Client: The target is the bacterial large ribosomal subunit protein bL17: MRHKKLSRRFSRTSSHRQAMMRNLAISLIEHEIIKTTVEKGKELRRFLEPLITKSKNDTLHSRRTVLSKLNSNSAVSKLFGDIGPRFSETNGGYLRVIKAGFREGDKADICYIELTNRPDPEQLDSSDSEVVAEESN

The starting antibody Fv, numbered sequentially along each chain, is: VH: EVQLQESGPGLVKPSETLSLTCTVSGFSIRGYGISWVRQPPGKGLEWLGVMFLLGDTNYNSVFKSRLTISKDNSKNQVSLKLSSVTAADTAVYYCARLRPSINSPPYWGQGTLVTVSS VL: DIVLTQSPDSLAVSLGERATINCRASESLDDDGDIELHWFQQKPGQPPKLLIYRVSNRASGIPDRFSGSGSRTDFTLTISSLQAEDVAVYYCHQFLNSLSTFGGGTKVEIK

Consultant: All structures and binding outcomes here are computed predictions, not laboratory measurements.

Client: The first round is L:p.Asp34Glu/L:p.Arg54Lys. What do those residues do?

Consultant: L:Asp34 forms a salt bridge with target Arg45, while L:Arg54 lies near the like-charged target Arg96. The pair is computed to be strongly unfavorable, and no reliable pose emerges. Both edits preserve charge, so side-chain length or shape may matter, though either could be responsible.

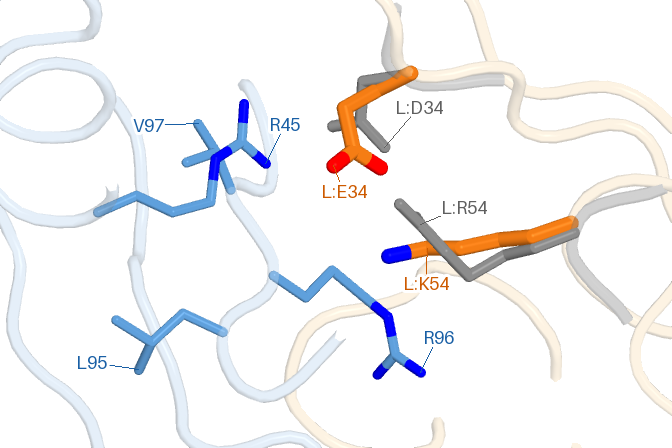
L:p.Asp34Glu/L:p.Arg54Lys overlaid on the earlier pose near target Arg45 and Arg96, with old side chains gray, new ones orange and target residues blue. Here and below, any dashes link polar atoms that lie close in one sampled model; some don't hold up in repeat predictions, and the text doesn't count them.

Client: What about H:p.Ile102Leu?

Consultant: H:Ile102 rests against target Phe87 and Thr90. The swap is computed to be neutral. Leucine keeps both contacts, adds target Asn117 and makes a backbone hydrogen bond with target Thr116, while H:Arg99 loses its salt bridge to target Glu114. Either hydrophobic isomer seems to fit, and the working design stays unchanged.

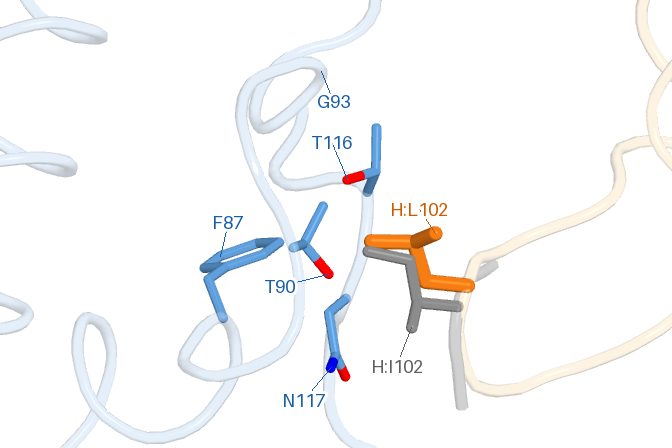
H:p.Ile102Leu beside target Phe87, Thr90, Thr116 and Asn117.

Client: And L:p.Asp32Gly?

Consultant: L:Asp32 only grazes target Lys42. Its replacement is computed to be highly unfavorable, leaving no dependable pose. So faint a contact hardly explains that; glycine may loosen an acidic loop that faces several positive target residues.

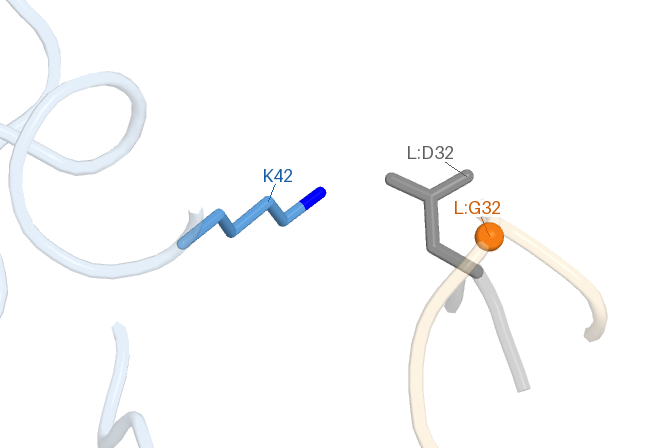
L:p.Asp32Gly with target Lys42.

Client: How does H:p.Gly26Arg/H:p.Asn58Glu fare?

Consultant: H:Gly26 brushes target Asp120 and Pro121, and H:Asn58 has no lasting contact. The computed effect is neutral, so neither is kept. The arginine merely skims target Pro121 through Leu124, and the glutamate meets target Ala100. Neither finds a salt bridge, which may explain the indifference.

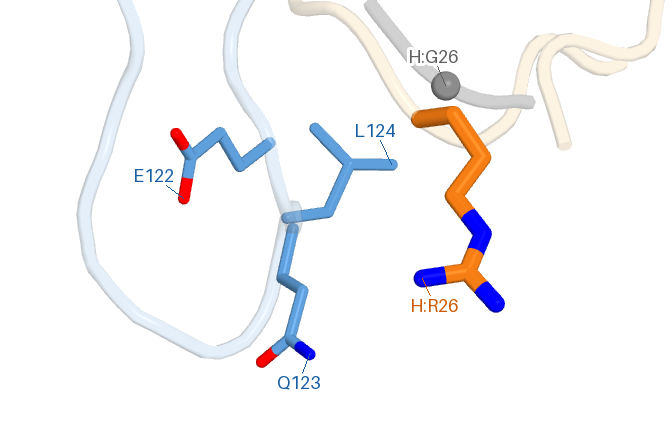
H:p.Gly26Arg near target Glu122, Gln123 and Leu124.

Client: What happens with L:p.Asn97Asp?

Consultant: L:Asn97 hydrogen-bonds to target Lys99. This edit is computed to make little difference and is left out. Aspartate turns the bond into a salt bridge, but H:Phe52 loses contact with target Ile98, and H:Ile102 with target Thr90, perhaps canceling any gain.

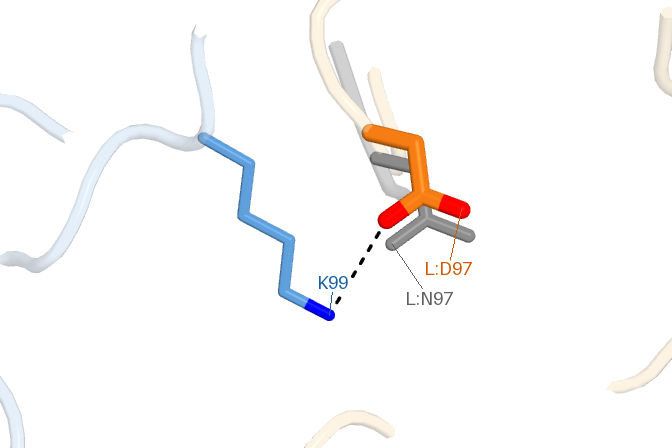
L:p.Asn97Asp with target Lys99.

Client: Next is H:p.Tyr32Phe/H:p.Asp56Tyr.

Consultant: H:Tyr32 lies against target Arg118 and Pro121 and hydrogen-bonds to the target's Pro119 backbone. H:Asp56 pairs with target Lys35 and hydrogen-bonds to target Tyr112. Together the edits are computed to be very unfavorable, with no trustworthy pose. A hydroxyl and a negative charge vanish at once, and either loss, or the new bulk, could matter.

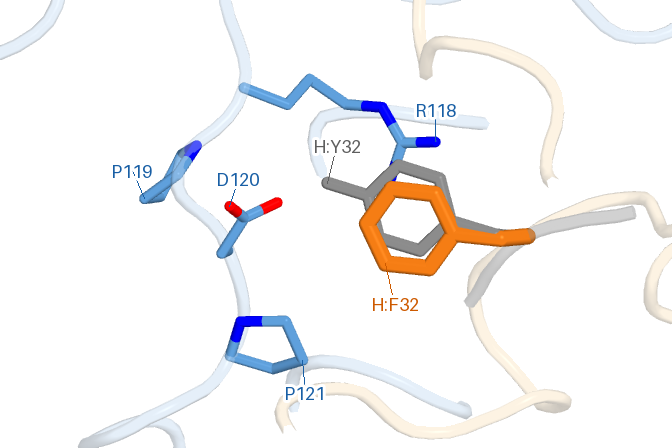
H:p.Tyr32Phe overlaid on the earlier pose beside target Arg118 through Pro121.

Client: What of H:p.Phe27Tyr/H:p.Tyr32Ser?

Consultant: H:Phe27 sits against target Pro121, alongside the H:Tyr32 contacts just described. The result is computed to be neutral, and the working design stands. H:Tyr27 leans on target Asp120, H:Ser32 scarcely reaches target Arg118, and H:Leu53 and H:Leu54 pick up target Val131. Since H:Tyr32 is replaceable here, suspicion for the previous round shifts toward the H:Asp56 edit, without proof.

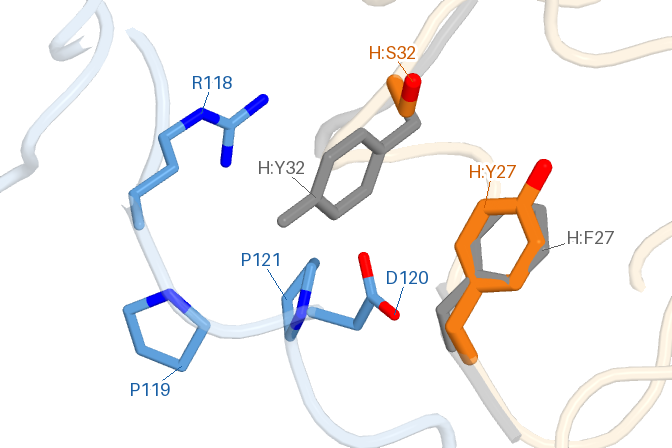
H:p.Phe27Tyr/H:p.Tyr32Ser beside target Arg118 through Pro121.

Client: And H:p.Gly31Arg/H:p.Tyr107Phe?

Consultant: The H:Gly31 backbone hydrogen-bonds to target Arg118, while H:Tyr107 just brushes target Asp120. This combination is computed to be strongly unfavorable, and the model settles on no credible pose. The old contacts do not reveal which edit is responsible, or whether it takes both.

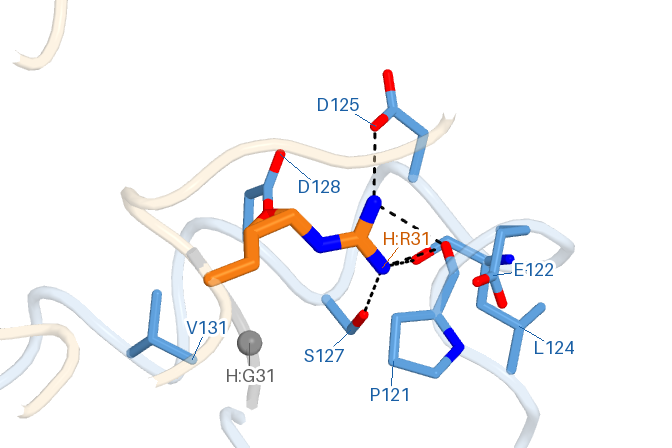
H:p.Gly31Arg near target Pro121, Glu122, Asp128 and Val131.

Client: How about L:p.Phe95Tyr?

Consultant: L:Phe95 makes only glancing contact with target Ile98. The edit is computed to be favorable and enters the working design. Tyrosine lies against target Lys99 and hydrogen-bonds to its backbone. L:Ser98 gains a bond to the target's Gly101 backbone, though L:Asn97 loses its bond to target Lys99. The added hydroxyl probably anchors the ring to an available backbone group on this strand.

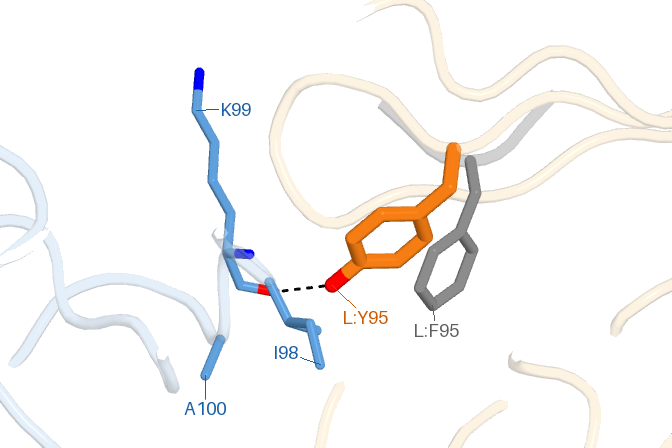
L:p.Phe95Tyr beside target Ile98, Lys99 and Ala100.

Client: On that background, what does H:p.Arg99Tyr/L:p.Arg54Pro do?

Consultant: H:Arg99 rests on target Ile98, and L:Arg54 still neighbors target Arg96. The outcome is computed to be neutral, so both arginines stay. Tyrosine covers target Arg96 and Ile98, while proline makes no persistent contact. Removing the nearby positive charge brings no evident gain, and L:Arg54 appears dispensable, which tentatively points to the L:Asp34 edit in the first round.

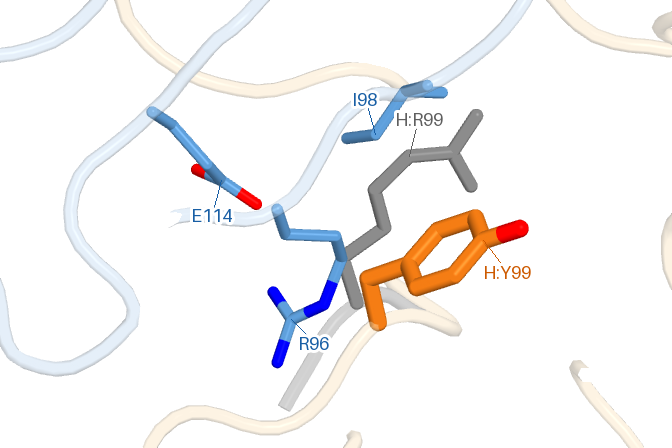
H:p.Arg99Tyr near target Arg96, Ile98 and Glu114.

Client: Then H:p.Arg97Asp/L:p.Asp32Ala?

Consultant: In the working design, H:Arg97 forms a salt bridge with target Asp120, and L:Asp32 with target Lys42. The pair is computed to be unfavorable. H:Asp97 has no stable partner, and L:Ala32 only skims target Arg45. Losing both bridges is the likely cost, although their shares cannot be separated.

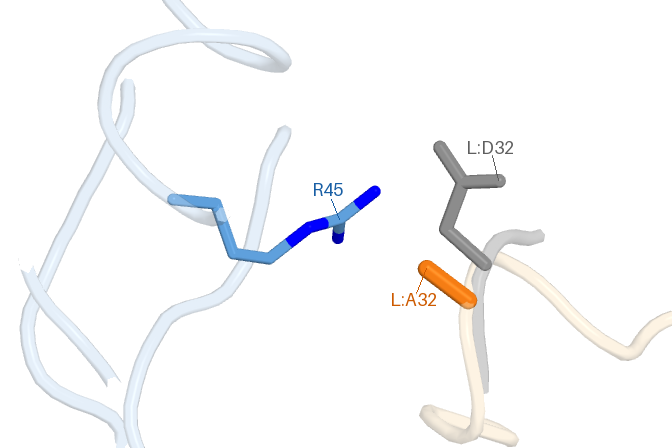
L:p.Asp32Ala near target Arg45, with the old binder overlaid on the new pose.

Client: What about H:p.Ser28Thr/H:p.Arg97Tyr?

Consultant: H:Ser28 lightly touches target Pro121, Gln123 and Ser129, and H:Arg97 bridges to target Asp120. These edits are computed to be unfavorable. Threonine hydrogen-bonds to target Asp128, but tyrosine finds no lasting contact. The pose moves, and H:Gly31 loses its bond to target Arg118. Both rounds replacing H:Arg97 fare worse, suggesting that it matters, though neither isolates it.

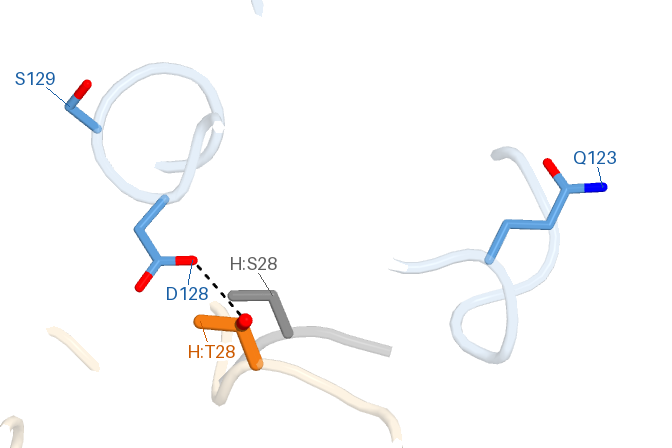
H:p.Ser28Thr near target Gln123, Asp128 and Ser129.

Client: And H:p.Arg99Val alone?

Consultant: That replaces the arginine lying against target Ile98. It is computed to be neutral and is not retained. Valine contacts target Arg96 instead, so this position seems not to need a positive charge.

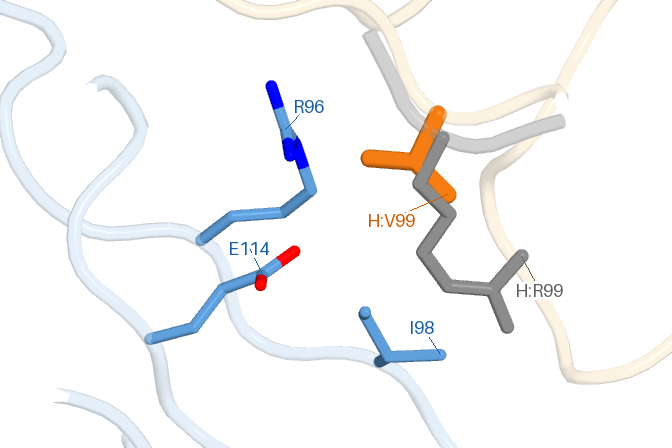
H:p.Arg99Val near target Arg96, Ile98 and Glu114.

Client: How does H:p.Gly33Phe/H:p.Pro105Lys turn out?

Consultant: Neither old residue contacts the target consistently. The pair is computed to be favorable, and the working design takes both. Phenylalanine nestles against target Ile33, Ile98 and Tyr112, while lysine remains without a regular partner. Covering that hydrophobic patch is the likeliest explanation, but an indirect effect of H:Lys105 cannot be excluded.

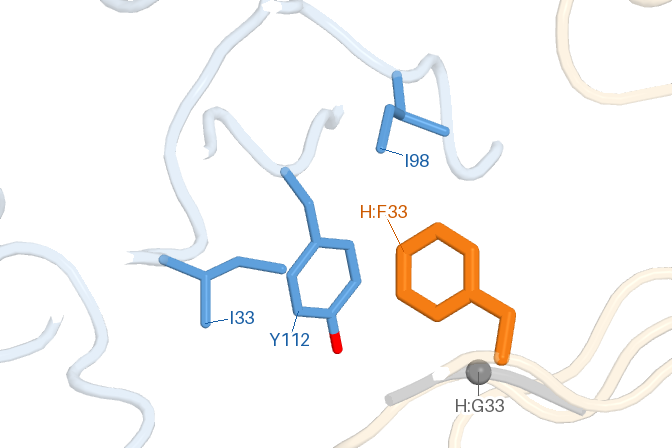
H:p.Gly33Phe with target Ile33, Ile98 and Tyr112.

Client: What about H:p.Gly31Arg/H:p.Arg99Phe?

Consultant: H:Gly31 bonds through its backbone to target Arg118; H:Arg99 touches target Ile98, close to the like-charged target Arg96. This pairing is computed to be favorable and is carried forward. H:Arg31 keeps the backbone bond, despite the neighboring positive charge, and adds a hydrogen bond to the backbone of target His31. H:Phe99 rests on target Ile98 and makes a backbone hydrogen bond to target Arg96.

The added bonds may help, but charge relief alone seems insufficient, since tyrosine and valine at H:99 brought no gain. H:Arg31 also appeared in a strongly unfavorable pair, so its effect may depend on the accompanying edits.

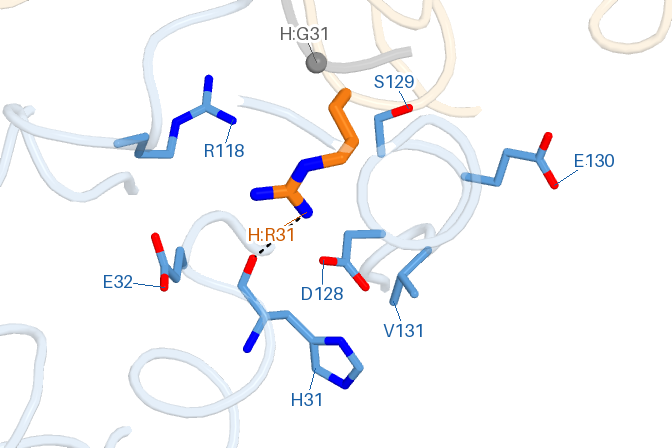
H:p.Gly31Arg near target His31, Glu32, Arg118 and Asp128 through Val131.

Client: Which design is best overall?

Consultant: The one combining H:p.Gly31Arg/H:p.Gly33Phe/H:p.Arg99Phe/H:p.Pro105Lys/L:p.Phe95Tyr. It is computed to be far more favorable than the start, with a confidently modelled interface.

Its sequence is: VH: EVQLQESGPGLVKPSETLSLTCTVSGFSIRRYFISWVRQPPGKGLEWLGVMFLLGDTNYNSVFKSRLTISKDNSKNQVSLKLSSVTAADTAVYYCARLFPSINSKPYWGQGTLVTVSS VL: DIVLTQSPDSLAVSLGERATINCRASESLDDDGDIELHWFQQKPGQPPKLLIYRVSNRASGIPDRFSGSGSRTDFTLTISSLQAEDVAVYYCHQYLNSLSTFGGGTKVEIK

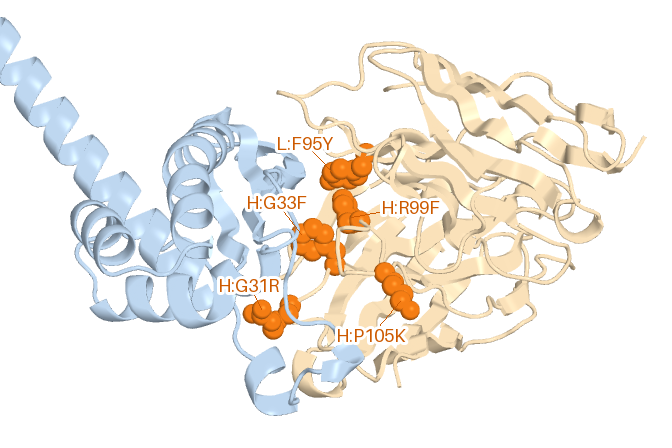
The final complex, with the target pale blue, the binder pale orange and side chains that differ from the start as orange spheres.

Client: So what does this target want from a binder?

Consultant: The predictions favor hydrophobic cover over target Ile33, Ile98 and Tyr112, supplied by H:Phe33, H:Phe52, H:Leu53 and H:Phe99, plus isoleucine or leucine at H:102 against target Phe87 and Thr90. They also favor hydrogen bonds to the target's backbone, most clearly from L:Tyr95 and possibly from H:Arg31.

Positive target residues are met by acids: L:Asp31 and L:Asp32 at Lys42, L:Asp34 at Arg45, L:Glu36 at Arg96 and H:Asp56 at Lys35. H:Arg97 looks worth keeping, although it ends up against target Pro121 rather than bridging to Asp120.

The predictions argue against glycine at L:32 and, less certainly because those edits came in pairs, against lengthening L:Asp34, putting tyrosine at H:56 or replacing H:Arg97.